Side-chain requirements for a nanobody against an archaeal acetyltransferase

A surface that mixes exposed hydrophobic groups with charges of both signs is awkward to cover, because a binder must exclude water from the former without leaving the latter buried and unpaired. The site considered here, on an archaeal ribosomal-protein-alanine N-acetyltransferase, poses this problem.

Target sequence: MHINRVCLPENYTDYFFVDLHRRFPETFIVAEEDGQVVGYIMCRIELGFSNFGFSGLTKKGHIVSIAVLPEHQRKGIGHALITKAMEGMKLYKAKQCFLEVRVTNMQAINLYKKLGFQVTKTIRNYYADGEDAYVMSVKL

Starting nanobody: QVQLVESGGGLVQAGGSLRLSCAASGFTFPIRFAAWYRQAPGKEREWVAAIDLILDEIKYADSVKGRFTISRDNAKNTVYLQMNSLKPEDTAVYYCYVNDLFEYWGQGTQVTVSA

Folding the sequences together gives this model.
């Protein structure tokens, strides 16, 4: 509960989180330090257009939410969460992984680039305050 | 309880038109992606048209491009496939696919195009 309130700016219902965990447990990963949850990643598998060109529909892993407690950031926890989630996405036959990120979030963008993600699209005014999002994608 | 109800299939002569509907009900979250698939006898299921409502994108399979149009009515929570200039090769069972946070498939509707 506390980590959701601190780390998740969006207030999703509890059944939403339970349903994602129930459907895609291998892509819902928590990070623990000394028995305490310090970060999480929450994903789904969906059909959609390839982010890399004019193929037909493809199965994609979508990172819906990722957060690490502020005092535990910059310790490689985000990198580990994404790596483990992508391993899980492969179990569901996903061919690529993608996410949305604020165009001004250079720390996150740099992390995703180190993981092999590239910007594949820009969505104008995606966030409530009018900020654009990059769609960043990587092949699995 | 989510339900997808397809309608609008039937028998039509080559060159004719049909409009398929996929009425979605019981969804808690807005639809994010919708697609029409088809499966002819003895063949694998293939997609024909899709709409991504988050990215504001529409795409078609090459075999139907220029003849089919996917659209949706948010007020009715319904996705449509307008099929024009139909060919015998379009004969198939047509399936609606929809996702919000989860994916759903309809039962299918038969389209038969006679020469």

All structures and binding changes described here are computational predictions, not experimental observations. Numbering runs sequentially along each chain and follows no antibody scheme. Each step makes substitutions in the working design, the best nanobody so far.

At the outset, binder F33 in CDR1 lies against target L47, G48, F49 and L57, a patch also contacted by CDR2 and framework residues. CDR2 extends to target K121 and I123, while CDR3 meets the strand carrying target R44 and the helix carrying target F16, D19 and R23.

The first step substitutes F to T at position 33, Y to S at position 97 and L to I at position 101, and is predicted to destabilize the complex greatly. The original side chains touch the target's F49 patch, L47 and F16, respectively, whereas the variant cannot be placed reliably. Lost hydrophobic contact is a likely cause, but no single substitution can be blamed.

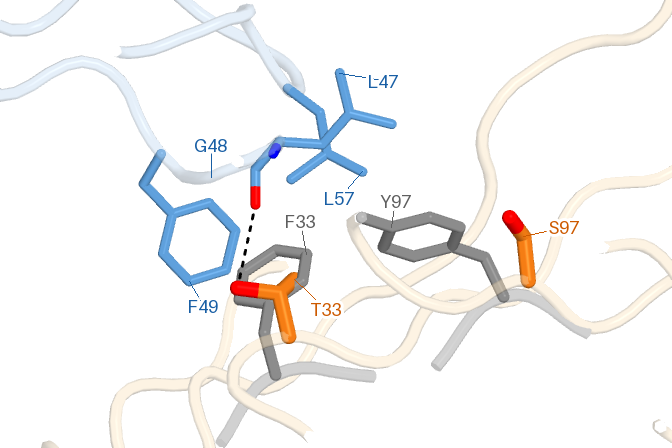
F to T at position 33 and Y to S at position 97, with old side chains in gray, new ones in orange and target L47, G48, F49 and L57 in blue. Only one of the repeated predictions is pictured each time, with dashes for its possible hydrogen bonds; the text counts only contacts that most of the models share.

Substituting F to G at position 33 alone also gives a large predicted loss. Glycine removes the ring that covers target L47, G48, F49 and L57, and no dependable binding mode remains. The ring may be an anchor, although glycine could also loosen the binder's backbone.

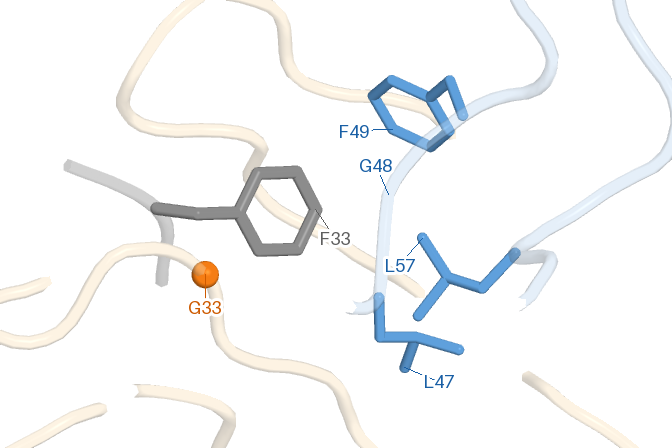
F to G at position 33, beside target L47, G48, F49 and L57.

With F to D at position 33, the variant scores far below the working design. Its placement is again uncertain. A short carboxylate is costly to strip of water and presumably a poor replacement for a ring among the target's nonpolar side chains.

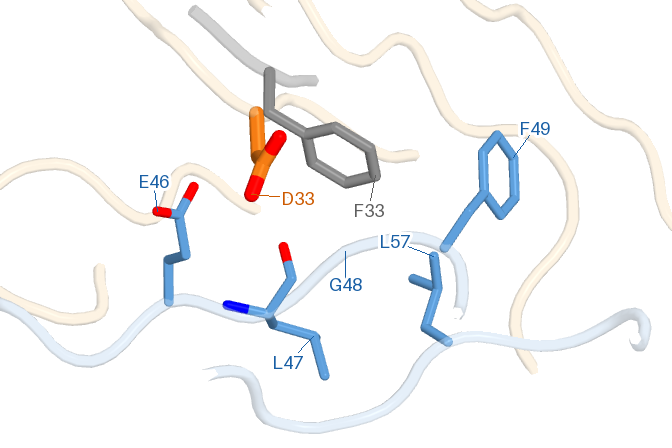
F to D at position 33, near target E46, L47, F49 and L57.

The substitution T to V at position 28 leaves predicted binding about the same. Neither side chain makes a lasting target contact from this CDR1 position, which fits the indifference to exchanging a hydroxyl for a methyl. Threonine is retained.

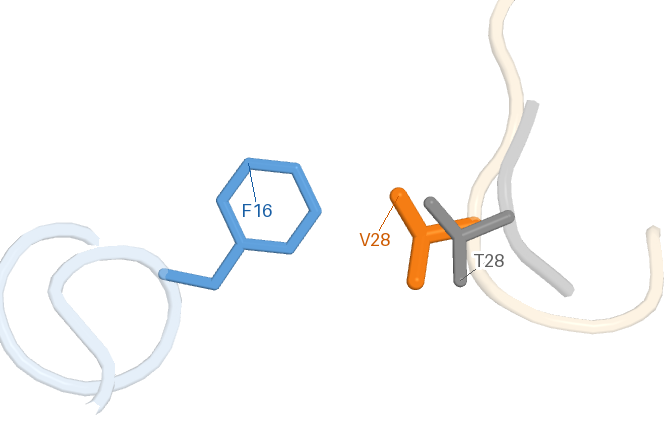
T to V at position 28, with the old binder overlaid on the new pose and target F16 shown.

In CDR2, L to T at position 55 is predicted to stabilize the complex and enters the working design. Leucine rests against target K121 and I123; threonine keeps only the lysine contact here, while binder R32 gains a salt bridge to target E46. A smaller, polar residue may suit the lysine's surroundings, but these contacts shift in later models and offer only a tentative explanation.

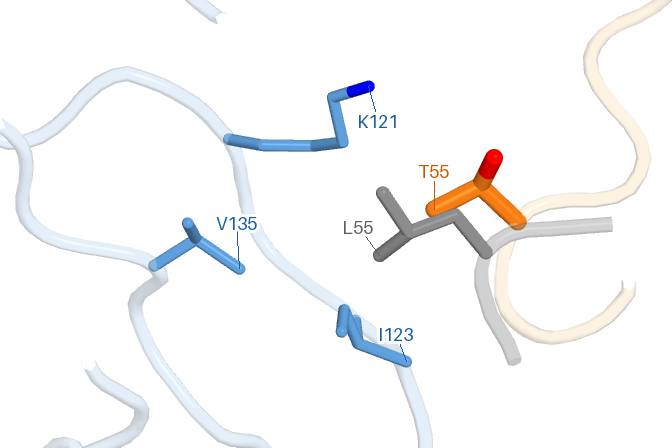
L to T at position 55, with target K121, I123 and V135.

Reversing a CDR2 charge, K to E at position 59, scores level with the working design and is not adopted. Both side chains lie against target F49, and glutamate adds a hydrogen bond to the backbone of target G56. That bond may merely replace one to water.

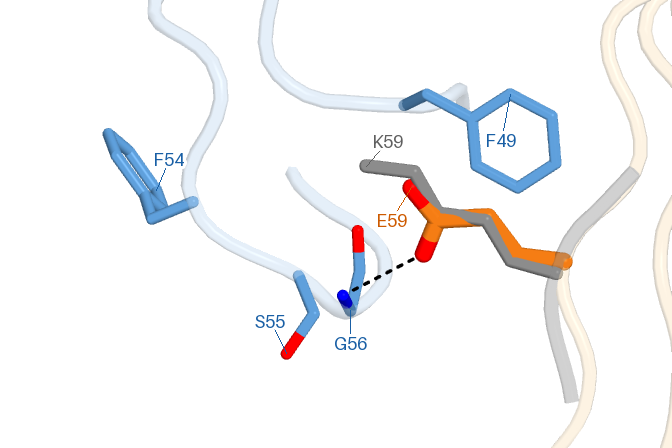
K to E at position 59, beside target F49, F54, S55 and G56.

Two CDR3 substitutions, N to D at position 99 and L to Y at position 101, produce a predicted gain, and both are carried forward. Position 99 trades a hydrogen bond to the backbone of target L47 for a salt bridge with target R44. Tyrosine keeps leucine's contacts with target F16 and R44, reaches target V64, and hydrogen bonds to that arginine through its backbone. Elsewhere, binder I54 meets target Y126 and binder F102 meets target F16, while the bridge to target E46 disappears. Fuller engagement of target R44 plausibly helps, but the credit belongs to the pair.

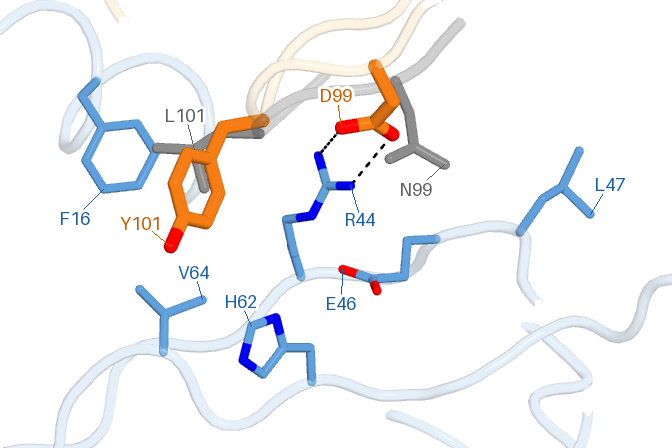
L to Y at position 101 and N to D at position 99, with target F16, R44, L47 and V64.

Combining T to Y at position 55, K to I at position 59 and Y to V at position 97 underperforms severely in silico. Local contacts hardly explain this: position 55 still meets target K121 and I123, position 59 keeps target F49 and adds G56, and position 97 still only grazes target L47. Binder F33 and Y37 gain contact with that leucine, but binder R32, I54 and Y101 lose target E100, Y126 and V64, respectively, suggesting an unfavorable shift in seating.

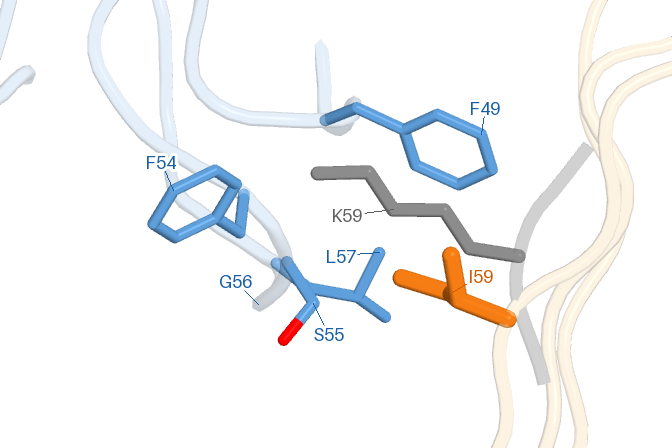
K to I at position 59, near target F49, G56 and L57.

A variant with I to V at position 54, K to E at position 59 and F to R at position 102 is predicted to bind better and becomes the working design. Position 102 gives up packing against target Y15, F16 and D19 for a salt bridge to that aspartate, despite the nearby positive charges of target R22 and R23. Valine keeps target I123 but loses Y126, glutamate stays on target F49, and binder D99 now lies near the like charge of target E46. The new bridge is a plausible contributor, as the change at 59 was neutral alone, but its effect is not isolated.

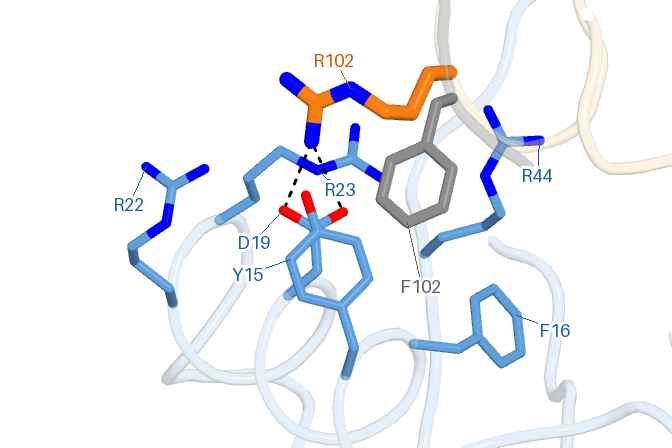
F to R at position 102, with target Y15, F16, D19, R22 and R23.

A large predicted loss follows D to Q at position 99 with R to D at position 102. The salt bridges to target R44 and D19 vanish. Glutamine instead touches target E46 and hydrogen bonds to the target L47 backbone, aspartate pairs with target R23, and binder T55 leaves target K121. Relieving like-charge neighbors apparently does not repay the loss of the original pairs.

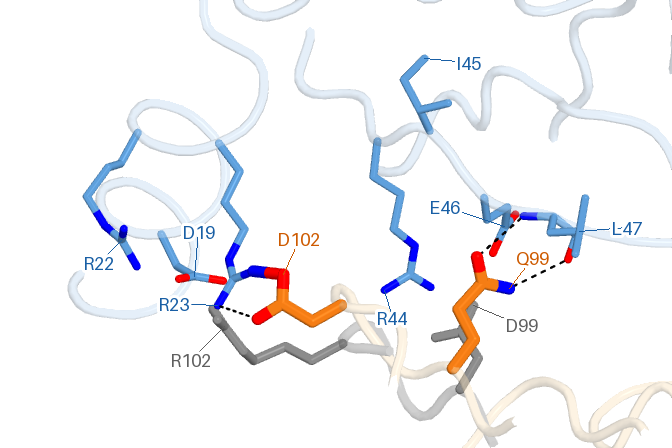
R to D at position 102 and D to Q at position 99, with target D19, R23, R44 and E46.

Together, D to A at position 99 and Y to P at position 101 are predicted to destabilize the complex markedly. No reliable pose emerges. Alanine cannot pair with target R44, and proline removes the aromatic ring lying on target F16 and R44 while constraining a backbone that hydrogen bonds to target R23 and R44. Either change could be responsible.

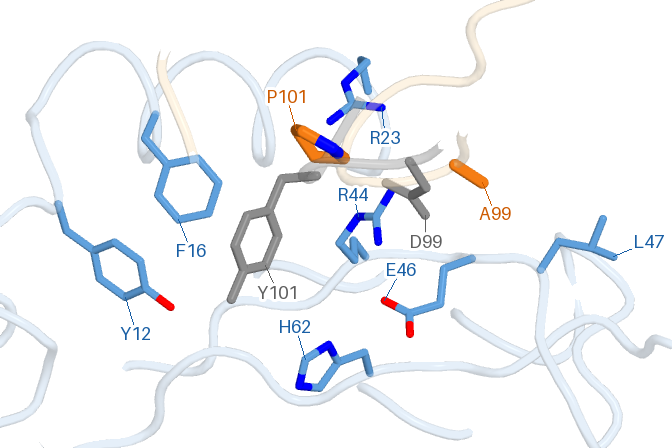
Y to P at position 101 and D to A at position 99, overlaid on the earlier pose with target F16, R23 and R44.

On its own, F to I at position 33 scores far below the working design. The ring's contacts with target G48, F49 and L57 give way to an undefined arrangement. Because isoleucine is also nonpolar, the patch seems to need the reach or flatness of phenylalanine as well as its hydrophobicity.

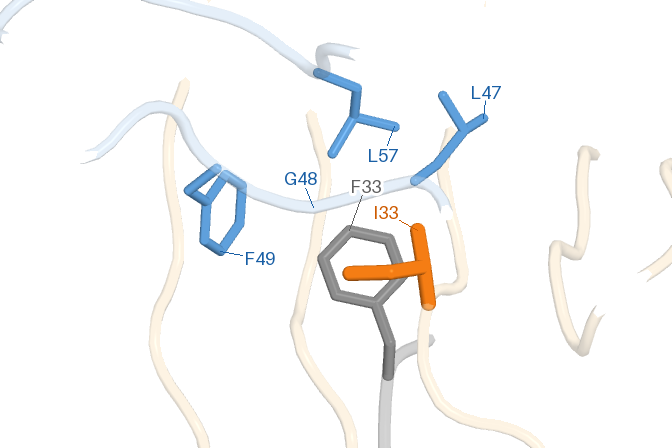
F to I at position 33, beside target L47, G48, F49 and L57.

The next step joins R to K at position 32, F to L at position 33 and A to L at position 50, and is predicted to bind much worse. The variant has no trustworthy placement. Lysine may not reproduce arginine's salt bridge to target E100, position 33 loses its ring, and leucine at 50 could crowd target F49, where alanine already fits.

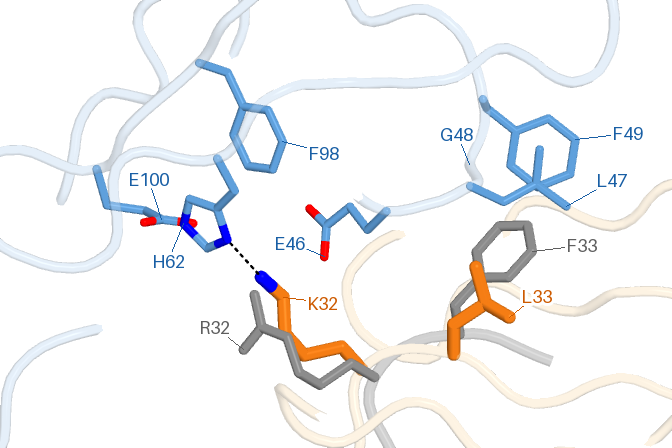
F to L at position 33 and R to K at position 32, with target E46, G48, F49 and E100.

Substituting F to L at position 33, I to V at position 58 and D to F at position 99 brings another large predicted loss. The pose is unresolved. Binder I58 only brushes target F49, so losing the ring at 33 and the charge facing target R44 seems the likelier explanation.

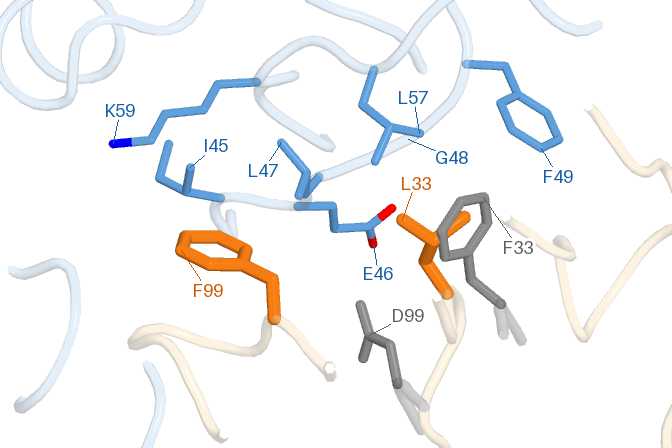
F to L at position 33 and D to F at position 99, with target E46, L47, F49 and L57.

With R to F at position 32, Y to D at position 101 and E to Y at position 103, the nanobody greatly underperforms in silico. Its contacts cannot be assigned with confidence. The substitutions remove the charge paired with target E100 and the ring against target F16, and add bulk where glutamate lightly touches target R44 and I45. Their effects cannot be separated.

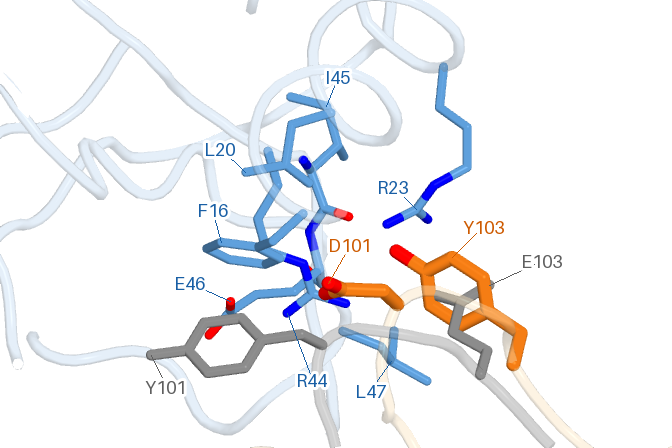
Y to D at position 101 and E to Y at position 103, overlaid on the earlier pose with target F16, R23, R44 and I45.

Pairing E to K at position 57 with Y to D at position 101 scores far below the working design. No clear binding mode is found. Lysine would face a like charge where glutamate bridges to target K121 and rests on target F49, and aspartate probably cannot replace tyrosine's packing on target F16 and R44, despite complementing the arginine's charge.

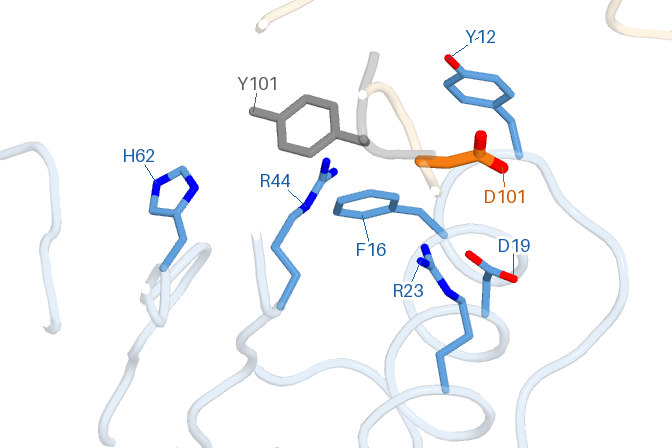
Y to D at position 101, near target F16, D19, R23 and R44.

In CDR3, D to A at position 100 outperforms the working design in silico and is kept. Neither residue holds a steady target contact, and binder Y101 even loses its backbone hydrogen bond to target R44, so the contacts do not explain the gain. Removing an unpaired charge beside binder D99 might favor the loop's bound shape.

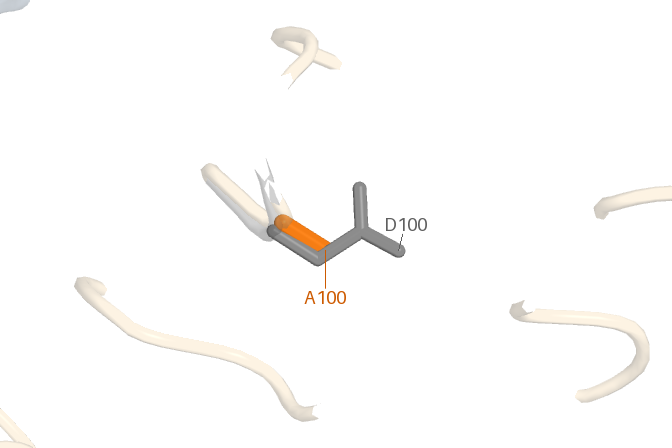
D to A at position 100, with no target residue close enough to be drawn.

Further along CDR3, E to L at position 103 is predicted to destabilize the complex strongly. In the working design, glutamate now forms a salt bridge with target R23, whereas leucine only skims target R23 and R44. A charge pair appears to be lost with little packing in return, and glutamate is retained.

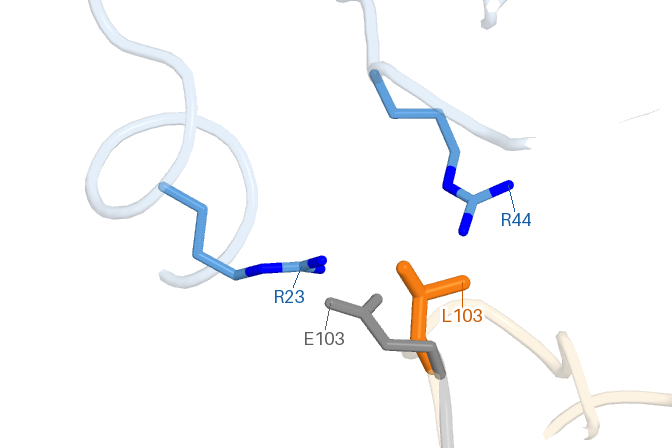
E to L at position 103, with target R23 and R44.

The best design overall therefore carries V54, T55, E59, D99, A100, Y101 and R102. It is predicted to bind far better than the starting nanobody, and its interface is modelled with confidence.

Final sequence: QVQLVESGGGLVQAGGSLRLSCAASGFTFPIRFAAWYRQAPGKEREWVAAIDLVTDEIEYADSVKGRFTISRDNAKNTVYLQMNSLKPEDTAVYYCYVDAYREYWGQGTQVTVSA

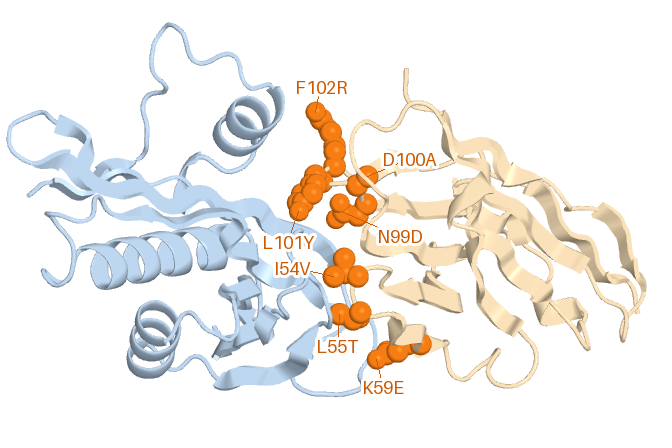
The final complex, with the target in pale blue, the binder in pale orange and side chains that differ from the start as orange spheres.

The predictions favor a binder that sets an aromatic ring on target G48, F49 and L57. Binder F33 fills this role, with W47 and A50 on the same patch, and glycine, aspartate and isoleucine at 33 each cause a large predicted loss. A second ring, binder Y101, covers target F16 and R44, although its support comes only from combined substitutions. Beside target K121 and I123, a small polar threonine at 55 is preferred to leucine.

Around these contacts, the predictions favor matched charges: binder E103 with target R23, binder D99 with target R44, binder R102 with target D19, binder E57 with target K121 and binder R32 with target E100. Only the first pair is tested by a single substitution. Position 100, which has no steady partner, fares better as alanine than as aspartate. The changes to avoid are removing either ring and neutralizing or reversing the paired charges, and an added hydrogen bond should not by itself be read as a predicted gain.